Engineer: The target is a bacterial helix-turn-helix transcriptional regulator: MKKEILIKFGNRMRKERIRLRLSQEKLATRAGVHRTYIGMIERAEKNITLENIQKICRALNLKIGDFFVDF

The starting nanobody, numbered sequentially along its chain, is: EVQLVESGGGLVQPGGSLRLSCAASGFTSDDTIDSWVRQAPGKGLEWVSYIIWVNGEINYADSVKGRFTISRDNSKNTLYLQMNSLRAEDTASYYCARLEFGGEIRAVWGQGTLVTVSS

The predicted pose of the binder on its target:
């Protein structure tokens, strides 16, 4: 269950990043986080903080609500 | 034992109002996103509104802006959705959900409460 939610977030983030044609590095720059952090989150290797979810969502032009339906 | 319990659903006429409640228990973190999500009969899930606990940021789906108001009473650990000017298309099961941070991320859903808007 808990690891499953991280997998869902990572998969959705990767899908949206690719749809916008952004590399992990370009997304990290937009979001103000390190590139390795984006990679870790996409692979569900690290817990993500609420602050960083907000940063990533803003960089992808998404609302956090857009992820809730994928839980 | 983490729980969310919705209440306040029912039958209401178009143009009417309802207030949904979602009582939360068993949580130990205030680093949360609290949300309402609905599912109309035969359709997929649609997020309605959410509130971010630590900064008070609120967002609404365009379909409900100006009609629905999300709020939270921290002393009661309860999330509310005030629904005004209800329309037939608002008929759905309404679920509250909490995404809790601070340690391992966890998501908890309530069982839902049915809102029927019909004359």
């Amino acid at each position: 269950m808990k690891k499953e939610i991280l997998i869902k977030f990572g998969n959705r983030m990767r899908k949206e990043r690719i749809r916008l044609r952004l590399s992990q590095e370009k997304l990290a720059t937009r979001a103000g986080v390190h590139r390795t952090y984006i990679g870790m989150i996409e692979r569900a290797e690290k817990n993500i903080t609420l602050e960083n979810i907000q940063k990533i969502c803003r960089a992808l032009n998404l609302k956090i609500g857009d992820f809730f339906v994928d839980f | 034992e983490v729980q969310l319990v919705e209440s306040g659903g029912g039958l209401v006429q178009p143009g009417g109002s309802l207030r949904l409640s979602c009582a939360a228990s068993g949580f130990t973190s205030d680093d949360t996103i609290d949300s309402w999500v609905r599912q109309a009969p035969g359709k997929g899930l649609e997020w309605v509104s959410y509130i971010i606990w630590v900064n008070g940021e609120i967002n609404y789906a365009d379909s409900v802006k100006g009609r629905f108001t999300i709020s939270r009473d921290n002393s009661k650990n309860t999330l509310y959705l005030q629904m005004n000017s209800l329309r037939a298309e608002d008929t759905a099961s309404y679920y509250c959900a909490r995404l809790e941070f601070g340690g391992e991320i966890r998501a908890v859903w309530g069982q839902g409460t049915l809102v029927t808007v019909s004359s």

Analyst: All structures and binding effects here are computed, and none are measured.

Engineer: Is T32N/I52D/F101W/I105R favourable or unfavourable for binding?

Analyst: It is predicted to be unfavourable. Neither the start nor this variant has a reliable placement on the target, so contacts cannot explain the drop. The start remains the working design.

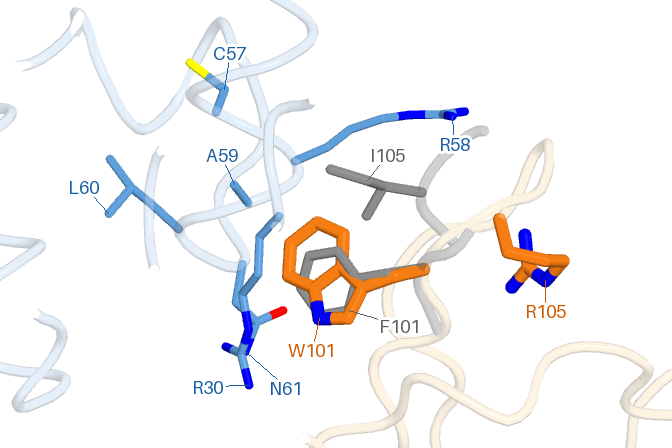
F101W and I105R near target Arg30, Arg58 and Leu60, with the old binder laid onto the new pose (old side chains gray, new ones orange, target residues blue). In every panel, a dashed line is a polar contact in that particular model; only those that persist from model to model count as bonds in the text.

Engineer: Where does I33V/I58T/I105L/A107L land relative to the working design?

Analyst: Above it in predicted binding, so it becomes the working design. A credible pose emerges, with Val33 in CDR1 against the target's Leu50, Ile64 and Phe68. In CDR3, Leu105 meets target Ile5 and Leu6 and makes a backbone hydrogen bond to Lys3, while Leu107 lies against Phe68 and Phe71. Binder Thr58 has no lasting contact. Burying nonpolar surface plausibly helps, but no single replacement can take the credit.

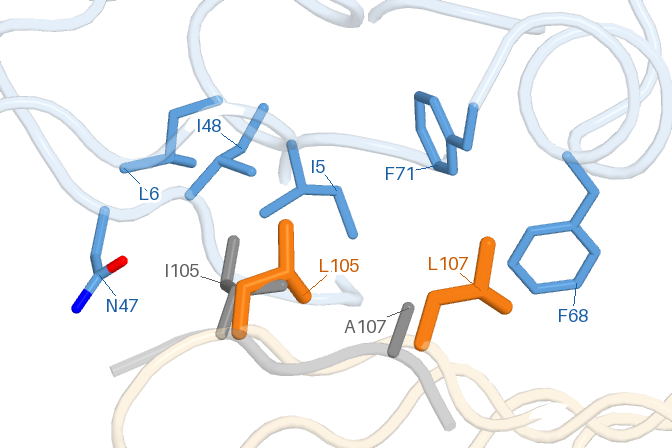
I105L and A107L with target Ile5, Leu6, Phe68 and Phe71.

Engineer: Would E104W loosen its grip on the target?

Analyst: No, the predicted grip stays about the same. This CDR3 position trades a salt bridge with target Lys3 for tryptophan contacts with Leu6 and Asn47. The loss and gain may cancel, and the working design keeps Glu104.

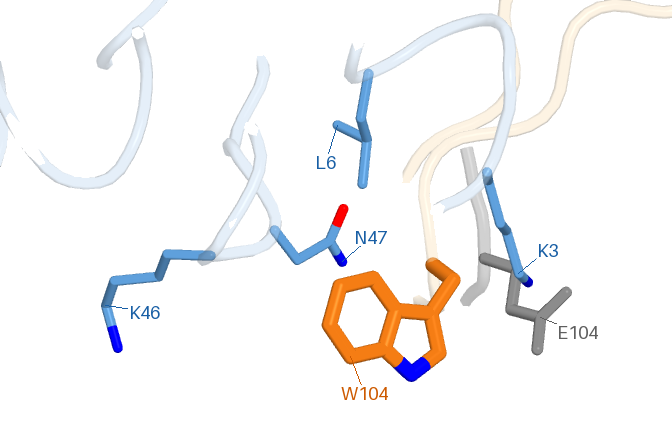
E104W with target Lys3, Leu6 and Asn47.

Engineer: How does V33A look for binding?

Analyst: Poor; predicted binding deteriorates, and the pose becomes uncertain. Alanine probably lacks the bulk to fill valine's place among the target's Leu50, Ile64 and Phe68. Val33 stays.

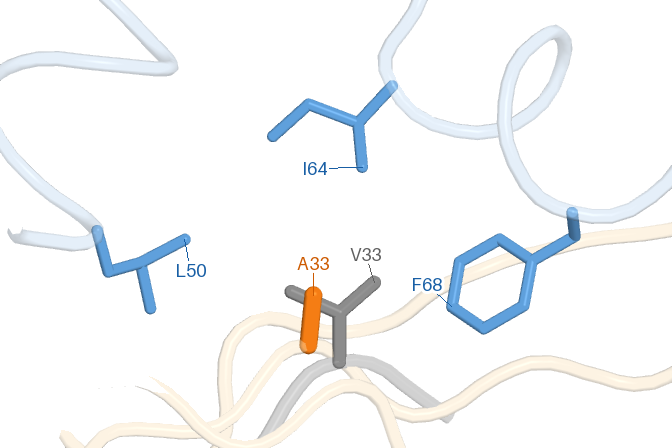
V33A with target Leu50, Ile64 and Phe68.

Engineer: Is D31K/Y50D favourable?

Analyst: It is predicted to be strongly unfavourable, with no dependable pose, and is dropped. Asp31 in CDR1 only grazes target Leu50, whereas Tyr50 in CDR2 rests on target Ile64. Swapping that ring for a charge beside nonpolar surface could be costly, though the charge reversal at 31 may also contribute.

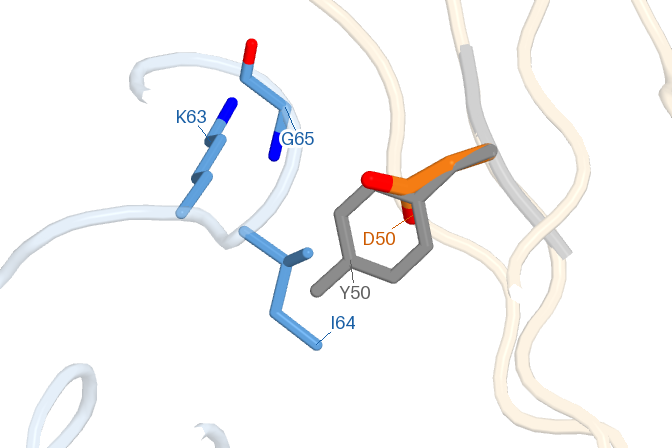
Y50D laid onto the earlier design's pose, with target Lys63, Ile64 and Gly65.

Engineer: Where does T32W/Y50L/F101W/L105W land?

Analyst: Below the working design in the predictions, so it is set aside. Binder Thr32 only brushes target Leu50, but the others are more involved: Tyr50 with target Ile64, Phe101 in CDR3 with Thr49, Leu50 and Ile53, and Leu105 with Ile5 and Leu6. The tryptophans may crowd the interface, but the variant has no trustworthy pose to show it.

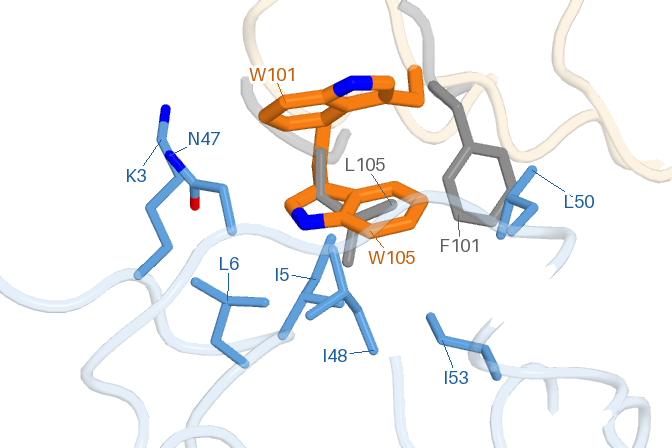
L105W and F101W with target Ile5, Leu6, Leu50 and Ile53.

Engineer: Would S35D/Y50V/I52V/E104Q lose grip?

Analyst: Yes, its predicted grip loosens sharply and its placement is unresolved, so it is discarded. Aspartate puts a charge where Ser35 in CDR1 meets target Phe68. The valines shrink CDR2 side chains touching target Ile64 and Gln54, and glutamine cannot keep the salt bridge to Lys3. Their separate costs are unknown.

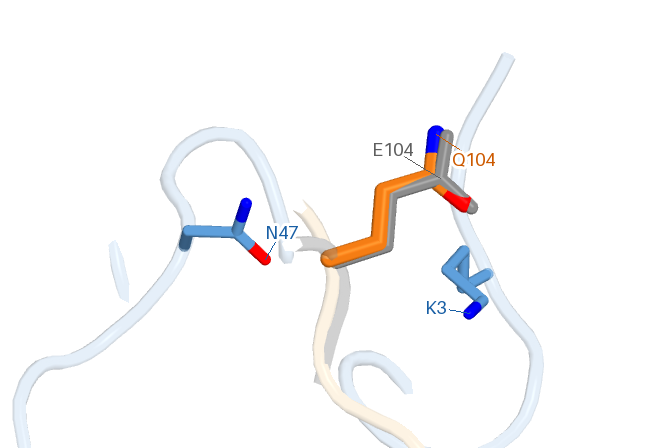
E104Q laid onto the earlier design's pose, with target Lys3 and Asn47.

Engineer: How does S35M look?

Analyst: Very promising: predicted binding improves greatly, and this becomes the working design. Serine sits against target Phe68, yet methionine only skims Phe68 and Gly65. Elsewhere, binder Tyr50 gains contact with target Lys63 and a hydrogen bond to the Ile64 backbone, while binder Val33 and Leu107 ease off Phe68, and Leu107 off Phe71 too. The longer, nonpolar side chain may reseat the binder, since its own contacts hardly explain the gain.

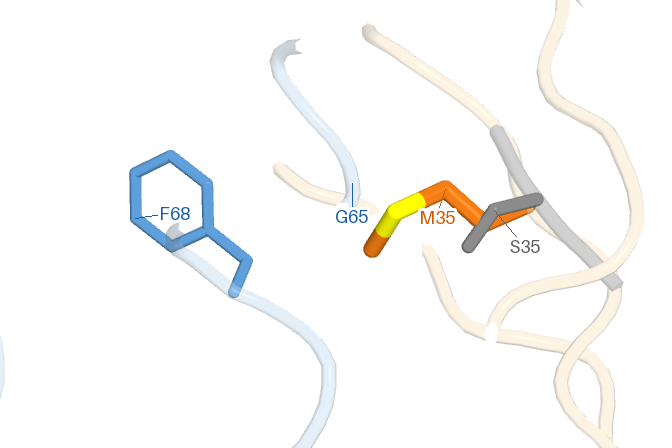
S35M with target Gly65 and Phe68.

Engineer: Is Y50K/I52M/F101L/G103F favourable or unfavourable?

Analyst: Strongly unfavourable by prediction, with no reliable pose, so the working design stands. The binder gives up the Tyr50 ring along target Lys63 to Gly65 and the Phe101 ring against Thr49, Leu50 and Ile53. Its Ile52 has only slight contacts to lose. Gly103 in CDR3 hydrogen-bonds through its backbone to target Asn47, and a bulky substitute might distort that loop. The causes cannot be separated.

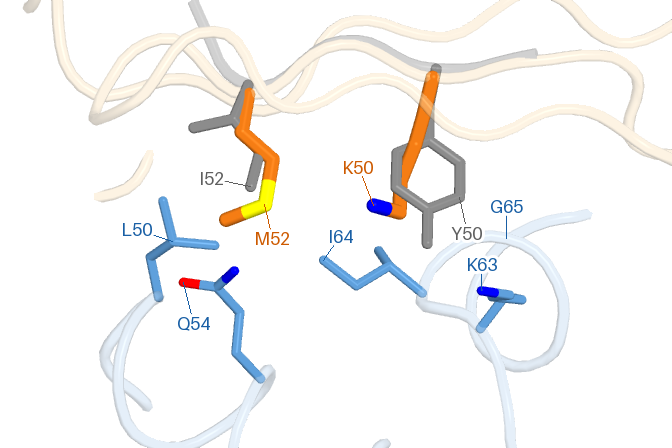
Y50K and I52M laid onto the earlier design's pose, with target Leu50, Gln54, Lys63 and Ile64.

Engineer: Where does N59E land?

Analyst: On par with the working design in predicted binding. Asn59 in CDR2 already hydrogen-bonds to target Lys63, and glutamate forms a salt bridge with the same lysine. Water may compete for that pairing enough to erase any advantage. Asn59 stays.

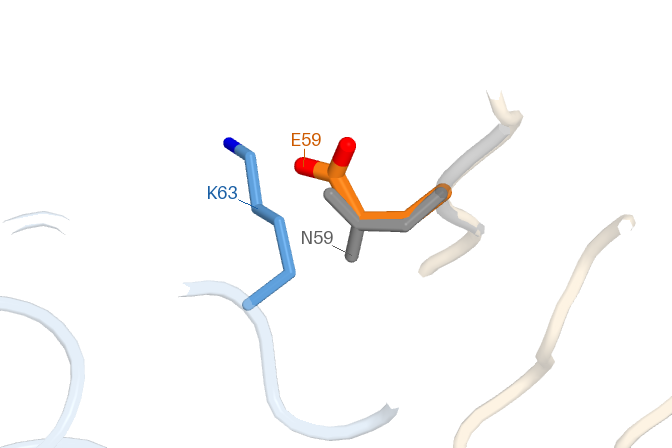
N59E with target Lys63.

Engineer: Would L105V loosen the grip?

Analyst: Yes, it is expected to loosen, so Leu105 stays. Valine keeps the backbone hydrogen bonds to target Lys3 and Asn47 and the contact with Ile5, but touches Ile48 instead of Leu6. Binder Asp31 moves closer to target Leu50, while framework Leu45 leaves target Val69. Leucine's length and shape seem to fit better here.

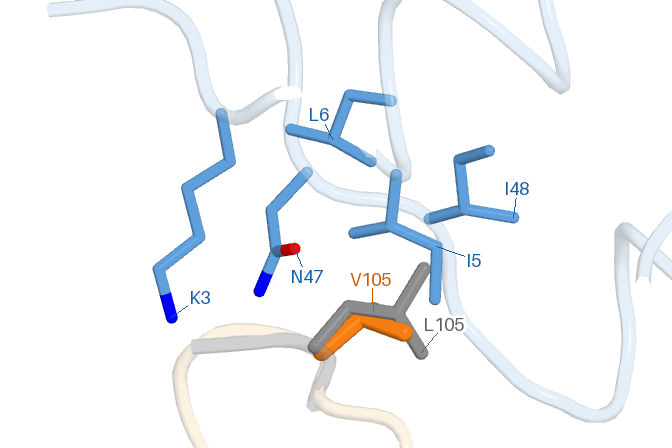
L105V with target Ile5, Leu6 and Ile48.

Engineer: How does E57D/L99I/R106T/L107D look?

Analyst: Poor; modelled binding deteriorates, and it is not kept. In CDR2, Asp57 loses a faint contact with target Gln54. In CDR3, Ile99 still meets target Phe68 and Thr106 stays peripheral. Asp107 presses on target Ile5 without leucine's light contact with Phe68 and Phe71, and a charge probably suits that oily patch badly. Binder Ile52 gains target Ile64, but Val33, Leu45 and Gly103 lose their respective links to target Leu50, Val69 and Asn47, so the cost may be spread out.

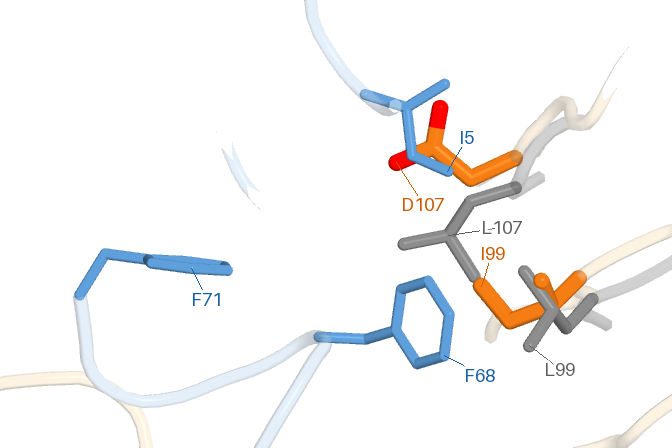
L99I and L107D with target Ile5, Phe68 and Phe71.

Engineer: Is N55S/E104W favourable?

Analyst: It is predicted to be favourable, and becomes the working design. Trp104 lies against target Lys2, Leu6 and Asn47, while the salt bridge to Lys3 and binder Leu105's backbone bond to it disappear. Position 55 in CDR2 has no stable contact before or after. E104W alone looks neutral in the earlier design lacking Met35, so the gain could come from Ser55, from tryptophan in its new setting, or from both.

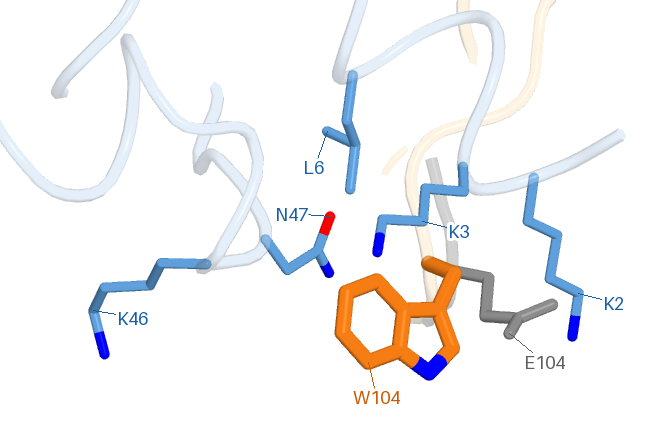
E104W with target Lys2, Lys3, Leu6 and Asn47.

Engineer: Where does D31T/L99W land?

Analyst: Far below the working design in predicted binding, and it is dropped. Thr31 sits more firmly on target Leu50, and Trp99 extends beyond Phe68 to Ile5 and Phe71. However, framework Val37 and Leu45 lose target Val69 and Asp70 respectively, and binder Leu105 loses Phe68. The large ring may wedge the surfaces apart, though this step does not isolate it.

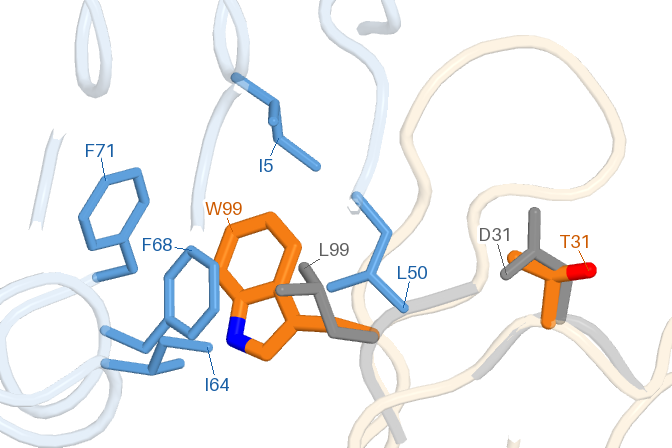
L99W and D31T with target Ile5, Leu50, Phe68 and Phe71.

Engineer: Would I52F/E57V/F101Y/L105I lose grip?

Analyst: Yes, its computed grip loosens, so the working design stands. Phe52 settles against target Gln54 and Ile64, while Val57 loses a faint touch on Gln54. Tyr101 gains target Asn47 and Ile48 but leaves Ile53, and Ile105 exchanges Phe68 for Ile48 and Leu50. Binder Val33 also loses target Leu50. With contacts both gained and lost, no clear cause emerges.

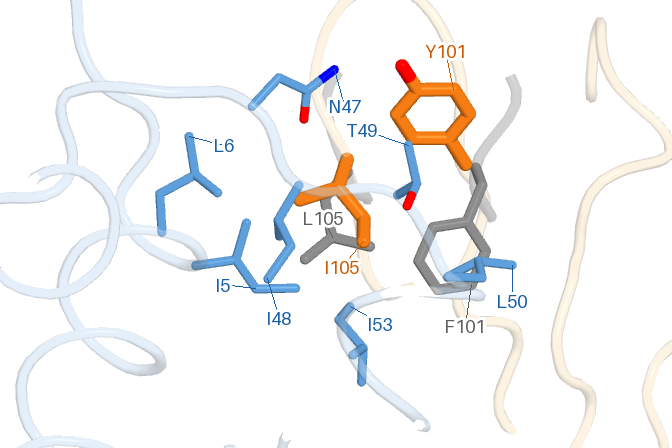
L105I and F101Y with target Ile5, Ile48, Leu50 and Ile53.

Engineer: How does N59E/E100D look?

Analyst: Unremarkable, with predicted binding about unchanged, so it is not adopted. Glu59 again turns a hydrogen bond with target Lys63 into a salt bridge, and CDR3 position 100 stays clear of the target with either acid. Framework Leu45 and Trp109 lose target Asp70 and Val69 respectively, without evident net cost.

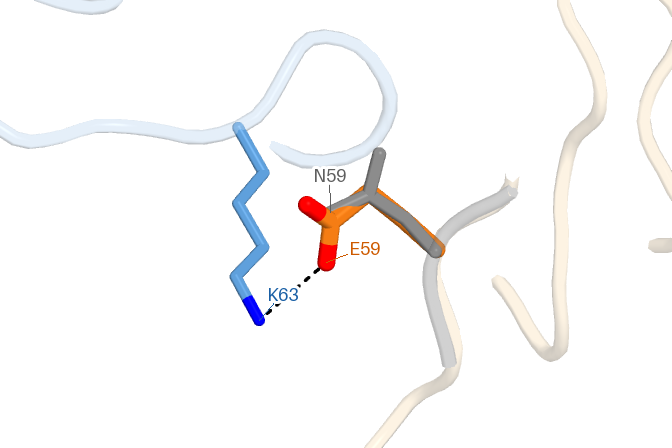
N59E with target Lys63.

Engineer: Which design is best overall?

Analyst: The one carrying I33V/S35M/N55S/I58T/E104W/I105L/A107L, which is predicted to bind far better than the start, with a moderately confident interface: EVQLVESGGGLVQPGGSLRLSCAASGFTSDDTVDMWVRQAPGKGLEWVSYIIWVSGETNYADSVKGRFTISRDNSKNTLYLQMNSLRAEDTASYYCARLEFGGWLRLVWGQGTLVTVSS

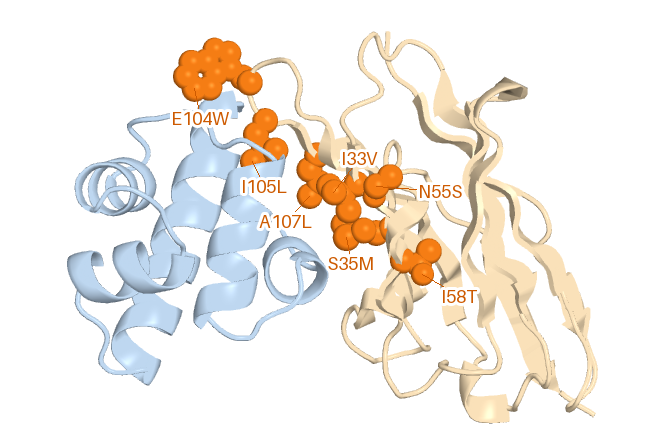
The whole final complex, with the target pale blue, the binder pale orange and side chains that differ from the start as orange spheres.

Engineer: What does this target want from a binder?

Analyst: The predictions favour well-fitted nonpolar side chains over its helices. Binder Val33 and Phe101 cover the patch around target Leu50, while Leu99, Leu105 and Leu107 together cover Ile5, Leu6, Phe68 and Phe71. Framework Val37, Leu45, Trp47 and Trp109 gather around target Val69. Methionine is strongly favoured over serine at binder position 35, apparently for indirect reasons.

Polar links complete the fit: binder Tyr50 to the target's Ile64 backbone, Trp47 to Asp66, Asn59 to Lys63, and the backbone of Gly103 and Leu105 to Asn47. Binder position 104 accepts glutamate or tryptophan, with tryptophan favoured alongside Met35 and Ser55. A salt bridge from position 59 adds no clear benefit.

The predictions argue most directly against shrinking binder Val33 or Leu105. They also suggest avoiding replacement of Tyr50 or Phe101, charge at binder positions 35 or 107, and tryptophan at 99, although that evidence comes only from combined replacements.